Designing a nanobody against an Actinomadura acyl carrier protein

The target was an acyl carrier protein from Actinomadura. Its site was a largely helical surface with adjoining loops, where acidic side chains lay among hydrophobic ones.

Target sequence: MDKNHVLSIVTKLIRREAPEITAPIPPAASFEALGVDSMTVMDIVTTVENELGIQIPDDELALLSTVEVLVDLALAELPAERPSTT

Starting nanobody: QVQLVESGGGLVQAEGSLRLSCLVSGDVFSDYAVGWYRQAPGKQREFVARITSTGLPTYADSVRGRFTISKDNSKKTLYLQMGSLQPEDTAVYYCRLYAPNGYWGQGTQVTVSS

Co-folded model of the target and the binder:
Amino acid sequence: MDKNHVLSIVTKLIRREAPEITAPIPPAASFEALGVDSMTVMDIVTTVENELGIQIPDDELALLSTVEVLVDLALAELPAERPSTT
Amino acid sequence: QVQLVESGGGLVQAEGSLRLSCLVSGDVFSDYAVGWYRQAPGKQREFVARITSTGLPTYADSVRGRFTISKDNSKKTLYLQMGSLQPEDTAVYYCRLYAPNGYWGQGTQVTVSS
Repeated sequence: MDKNHVLSIVTKLIRREAPEITAPIPPAASFEALGVDSMTVMDIVTTVENELGIQIPDDELALLSTVEVLVDLALAELPAERPSTT
Repeated sequence: QVQLVESGGGLVQAEGSLRLSCLVSGDVFSDYAVGWYRQAPGKQREFVARITSTGLPTYADSVRGRFTISKDNSKKTLYLQMGSLQPEDTAVYYCRLYAPNGYWGQGTQVTVSS
């Protein structure tokens, strides 16, 4: 669920920024292959960080290549499966 | 409970090779990315390599072309094949599971002598 939720968020934001993409977005797809420029990728990252309350280290973002990598980096920054009932 | 156990470290001469293994307990291995980090004495821990759940590898520039990351889902084991080793590769190598809570192994020492 949490991985699928992050994937859903990332996918939705990609389609918002590149509305011509109507087919399912494979997790292995690179942002370059999807036609998403680096400024748009950084906007997506910022939105993901805000939605999840996380901060992805800049050195990890320098190696960001595919949709699945962004999902993996975000998951790894989430706290333990503690209830989010604050 | 998830545990990561590294093995395969040791002493090797420059230009030598080593293969590291990381056994991940639990049924989560195939669901997440897994990777390797290293920490040399007096330095910050640095990224070495990562492989996604679907098998896409990423390497730090300092190791690209010399190291190969792979995994075997049936054995729940992550591998790092290290070739053309240099003294600057000397470090404690850690495996990481890219899941919530940030799971790390205990580390295995790799020492490359000149």

Numbering runs sequentially along each chain, without an antibody scheme, and all mutations were in the nanobody. The structures and changes in binding were computed, and none was checked by measurement. Each design was built on the baseline, the best so far, initially the starting nanobody.

1. Once Arg50 to Lys and Tyr98 to Lys were made, the nanobody was predicted to grip far more loosely than the baseline. Arg50 in CDR2 had formed a salt bridge with target Glu60, and Tyr98 in CDR3 had rested against target Ala76. No reliable pose emerged, so two lysines apparently could not replace that pair.

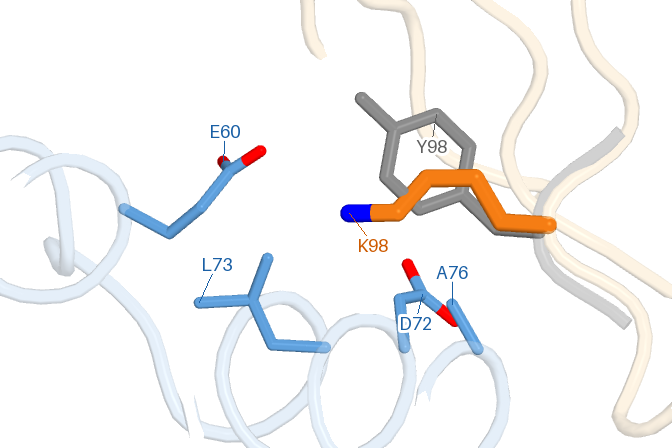
Tyr98 to Lys laid onto the earlier pose, with the old side chain gray, the new orange, and target Glu60, Asp72, Leu73 and Ala76 blue. The close-ups each come from a single predicted structure, whose polar contacts are dashed; only those that persist from model to model count as bonds in the text.

2. Ser53 to Leu with Thr54 to Val seemed, in the model, strongly unfavorable to binding. Both CDR2 residues had hydrogen-bonded to target Glu68, and Ser53 also to target Lys3. The new pose was uncertain, but hydrocarbon side chains cannot supply such bonds.

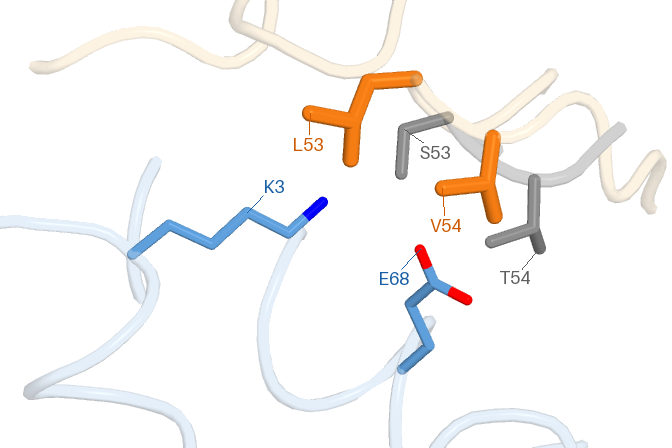
Ser53 to Leu and Thr54 to Val beside target Lys3 and Glu68.

3. Set against the baseline, Thr54 to Ser came out about equivalent in predicted binding and was not kept. Serine preserved the hydrogen bond to target Glu68, suggesting that threonine's methyl group added little.

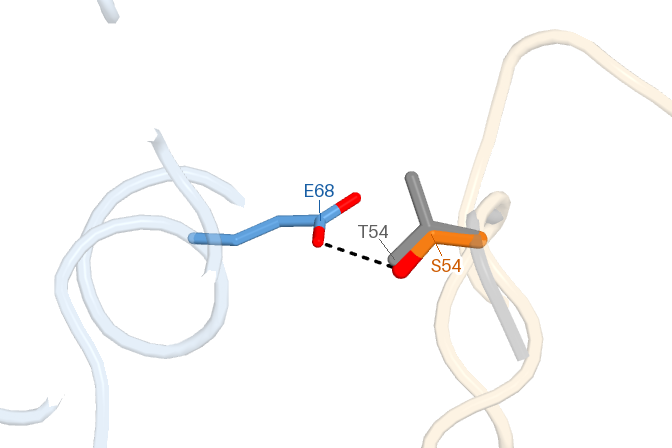
Thr54 to Ser beside target Glu68.

4. The design with Arg50 to Glu, Ser53 to Trp, Thr54 to Val and Tyr98 to Phe was expected to bind far more weakly. It could not be placed reliably. An acid facing target Glu60 and the loss of hydroxyls near target Glu68 were both plausible causes.

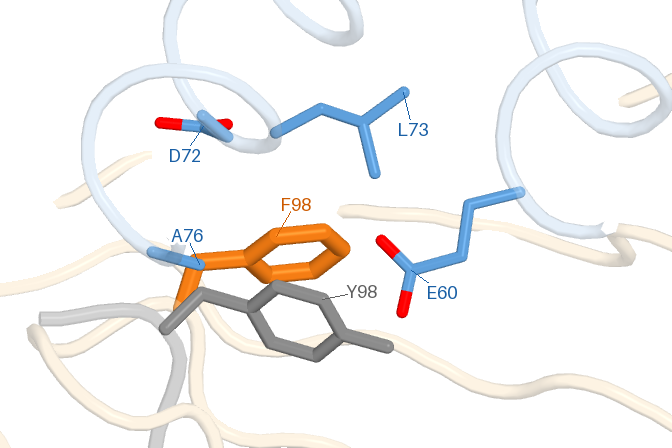
Tyr98 to Phe near target Glu60, Asp72, Leu73 and Ala76.

5. With Thr54 to Tyr and Pro100 to Phe in place, the modelled grip loosened. Thr54 had bonded to target Glu68, while Pro100 in CDR3 had lain against target Leu75 and Leu78. Either aromatic ring may have been too bulky, though no dependable pose showed this.

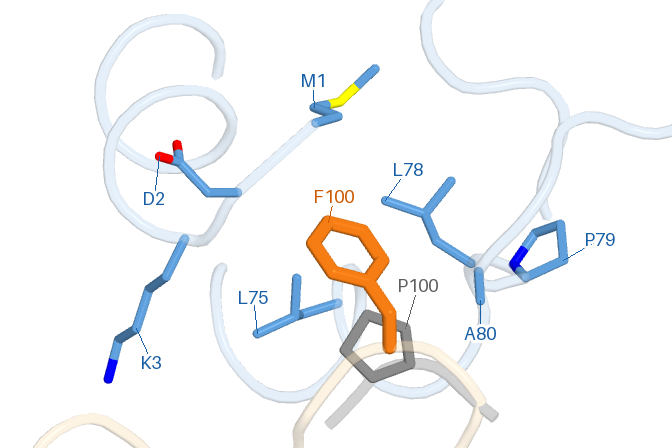
Pro100 to Phe near target Lys3, Leu75, Leu78 and Pro79.

6. Arg50 to Ser appeared unfavorable to computed binding, and the pose became uncertain. A short, neutral serine could not reproduce the salt bridge to target Glu60, and probably offered little in exchange.

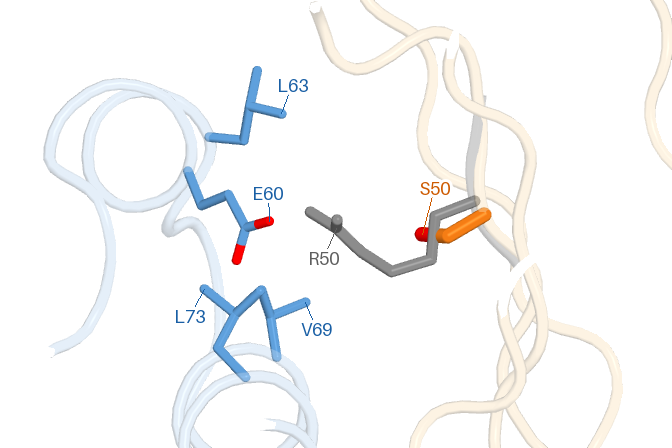
Arg50 to Ser near target Glu60, Leu63, Val69 and Leu73.

7. For Ala33 to Met with Ser53 to Ala, predicted binding was better, and this became the baseline. In CDR1, Ala33 had touched target Asp72; methionine also reached target Val69 and Leu73, and its backbone hydrogen-bonded to that aspartate. Ala53 gave up the bonds to target Lys3 and Glu68, but nanobody Thr52 gained one to the glutamate. Fuller hydrophobic packing was a likely benefit, although neither mutation was tested alone.

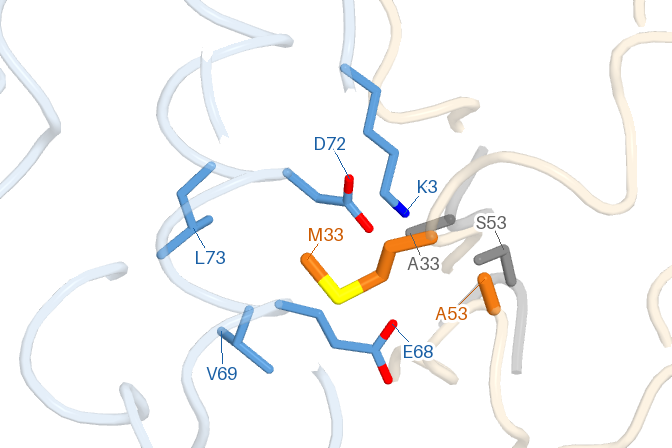
Ala33 to Met and Ser53 to Ala with target Lys3, Glu68, Val69, Asp72 and Leu73.

8. The Asp31 to Thr design was expected to bind more strongly and was carried forward. This CDR1 position made a backbone hydrogen bond to target Lys3 both before and after, so the contacts did not explain the gain.

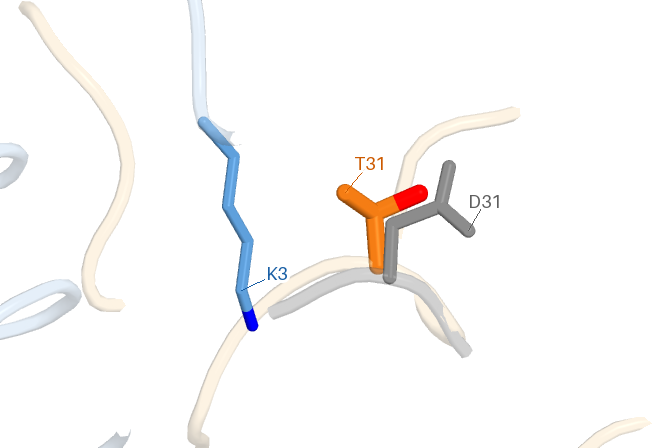
Asp31 to Thr beside target Lys3.

9. Once Arg50 to Tyr and Gly102 to Ser were introduced, the predicted hold was looser. Tyr50 packed against target Val69 but lacked arginine's salt bridge to target Glu60 and its hydrogen bond to the target Leu63 backbone. Ser102 in CDR3 gained a bond to the target Ala76 backbone, while nanobody Met33 lost its bond to target Asp72. The losses apparently outweighed the gains.

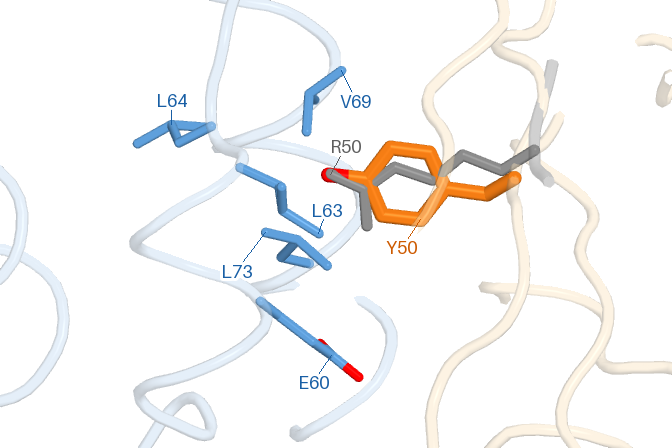
Arg50 to Tyr near target Glu60, Leu63 and Val69.

10. Together, Arg50 to Leu, Ala53 to Lys, Ala99 to Phe and Pro100 to Gly seemed highly unfavorable to modelled binding. No trustworthy pose remained. Leucine could not pair with target Glu60, and glycine removed the ring that had met target Leu75 and Leu78. Both alanines had only grazed the target, and the effect of enlarging them could not be separated out.

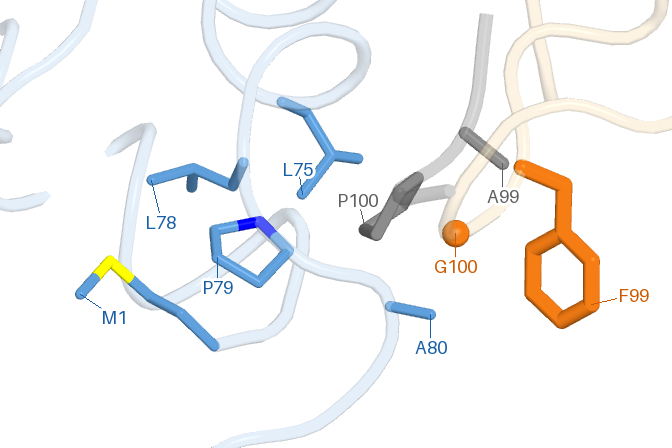
Pro100 to Gly and Ala99 to Phe near target Leu75, Leu78, Pro79 and Ala80.

11. Against the baseline, Tyr32 to Asp, Met33 to Trp, Thr54 to Lys and Asn101 to Ser gave far worse predicted binding. Tyr32 had packed against target Lys3 and Leu75, Met33 around target Asp72, and Thr54 and Asn101 had bonded to target Glu68 and Leu78 respectively. With all three CDRs altered and the pose unresolved, no single cause stood out.

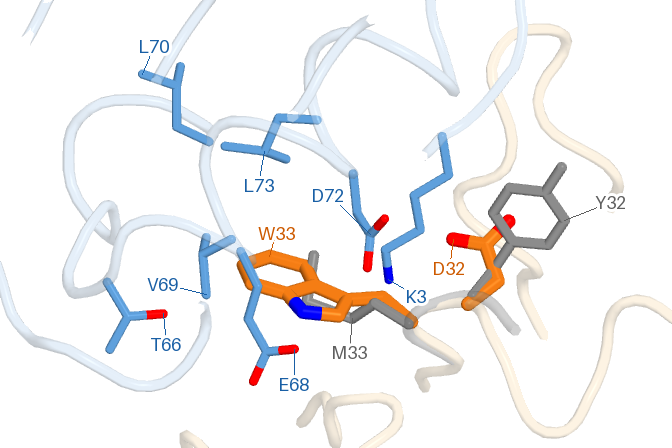
Met33 to Trp and Tyr32 to Asp laid onto the earlier pose, near target Lys3, Val69, Asp72 and Leu73.

12. The design carrying only Arg50 to Tyr was expected to show weaker binding. Tyrosine kept the bond to the target Leu63 backbone and touched target Val69, but this apparently did not repay the lost salt bridge to target Glu60.

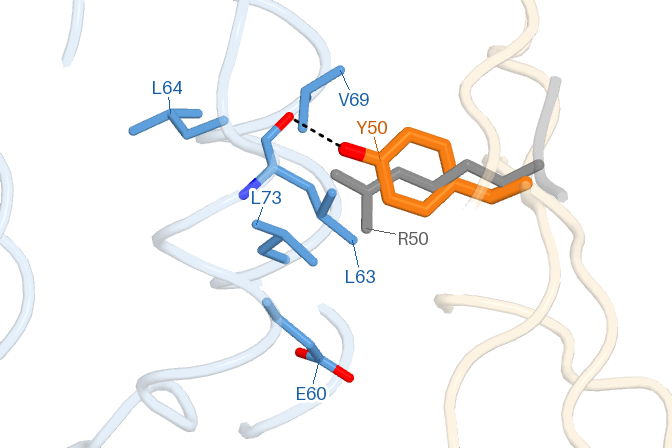
Arg50 to Tyr with target Glu60, Leu63, Leu64, Val69 and Leu73.

13. With Tyr98 to Leu made, the computed grip was looser. Both side chains contacted target Asp72, Leu73 and Ala76, so the contacts alone gave no explanation. A broad aromatic ring may have covered that helical surface better.

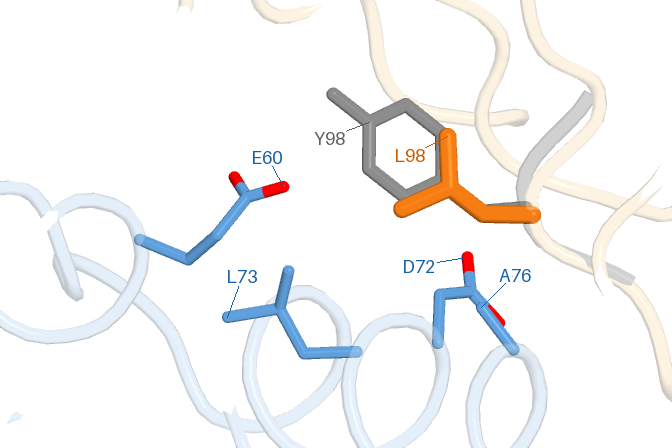
Tyr98 to Leu near target Glu60, Asp72, Leu73 and Ala76.

14. Thr31 to Lys with Tyr32 to Lys appeared very unfavorable to predicted binding. Position 31 lost its backbone bond to target Lys3, and position 32 lost its packing there while still touching target Leu75. The bond from nanobody Met33 to target Asp72 also disappeared. Repulsion from the target's lysine may have displaced CDR1.

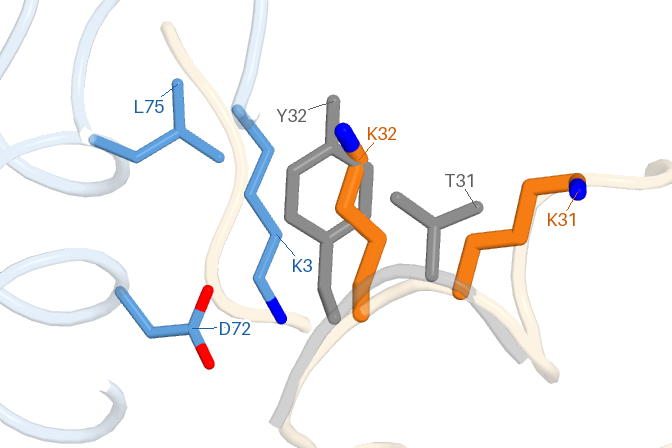
Tyr32 to Lys and Thr31 to Lys near target Lys3, Asp72 and Leu75.

15. For Arg50 to Tyr, Tyr98 to Trp, Asn101 to Gly and Gly102 to Ser, predicted binding was far better, and all four entered the baseline. Tyr50 kept the bond to the target Leu63 backbone, packed against target Leu63 and Val69, and bonded to target Ser65. Trp98 retained the packing on target Asp72, Leu73 and Ala76 and added a hydrogen bond to target Glu60, perhaps compensating for arginine's departure. Gly101 held the backbone bond to target Leu78 but no longer touched target Ala80, Ser102 merely brushed target Ala76, and nanobody Arg96 lost its salt bridge to target Glu77. Since Tyr50 alone had fared worse, its value seemed to depend on the accompanying mutations.

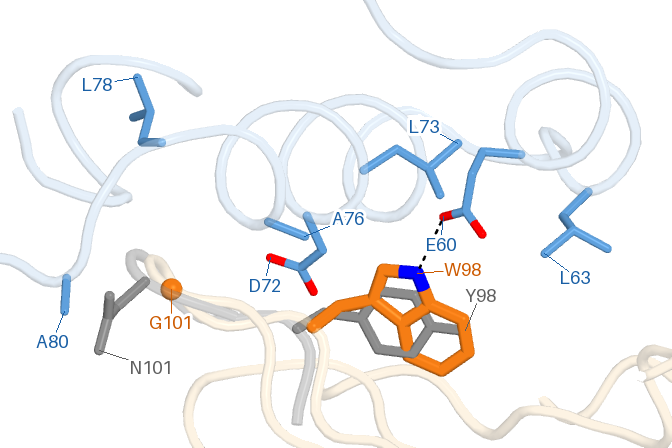
Tyr98 to Trp and Asn101 to Gly near target Glu60, Leu73, Ala76 and Leu78.

16. The Tyr32 to Asn design was expected to bind far more weakly than the new baseline. Where the ring had packed against target Lys3 and Leu75, the smaller asparagine scarcely reached them, and nanobody Trp98 lost its bond to target Glu60. The ring probably helped seat the wider interface.

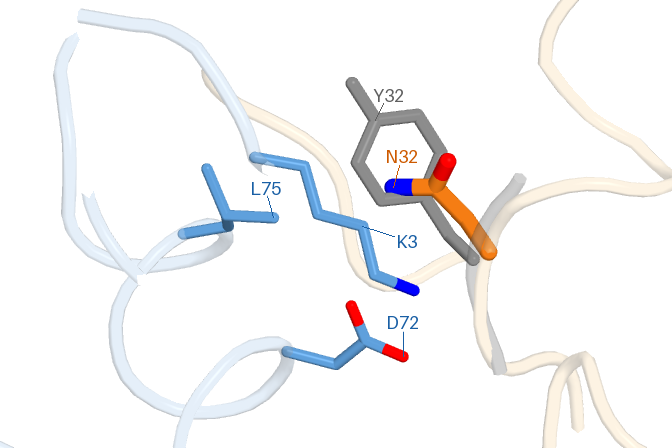
Tyr32 to Asn near target Lys3, Asp72 and Leu75.

17. Once Arg96 to Trp and Gly101 to Thr were made, the modelled grip was far looser, with no reliable pose. Tryptophan removed the remaining salt bridge to target Glu60, and branched threonine may have disturbed the CDR3 backbone bond to target Leu78. Either could have been responsible.

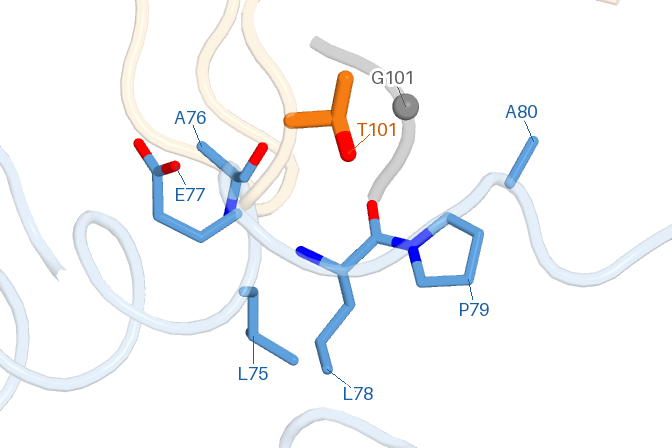
Gly101 to Thr laid onto the earlier pose, near target Ala76, Glu77, Leu78 and Ala80.

The best overall was design 15, predicted to bind far better than the start, with a confidently modelled interface. It carried Asp31 to Thr, Ala33 to Met, Arg50 to Tyr, Ser53 to Ala, Tyr98 to Trp, Asn101 to Gly and Gly102 to Ser.

Final nanobody: QVQLVESGGGLVQAEGSLRLSCLVSGDVFSTYMVGWYRQAPGKQREFVAYITATGLPTYADSVRGRFTISKDNSKKTLYLQMGSLQPEDTAVYYCRLWAPGSYWGQGTQVTVSS

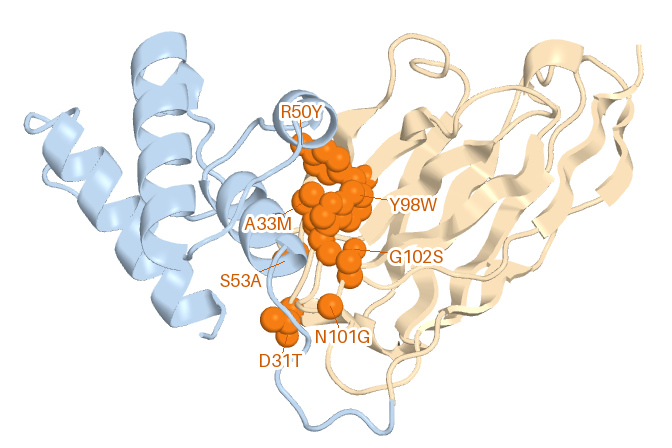
The final complex, with the target pale blue, the nanobody pale orange, and side chains differing from the start as orange spheres.

The predictions favored a nanobody that covered the target's hydrophobic patches with substantial side chains: Tyr32 against target Lys3 and Leu75, Met33 against target Val69 and Leu73, and an aromatic ring at 98 over target Leu73 and Ala76. They also favored partners for the acids, with small hydroxyl residues at 52 and 54 for target Glu68, and Tyr37, Arg96 and Trp98 for target Glu60. Position 50 preferred arginine, except when tyrosine arrived with the CDR3 mutations that included Trp98. Nanobody Phe47, Pro100 and backbone bonds from positions 31 and 101 supported this core. The models argued against lysines facing target Lys3, shrinking Tyr32, stripping both hydroxyls from 53 and 54, and taking a partner from target Glu60 without supplying another.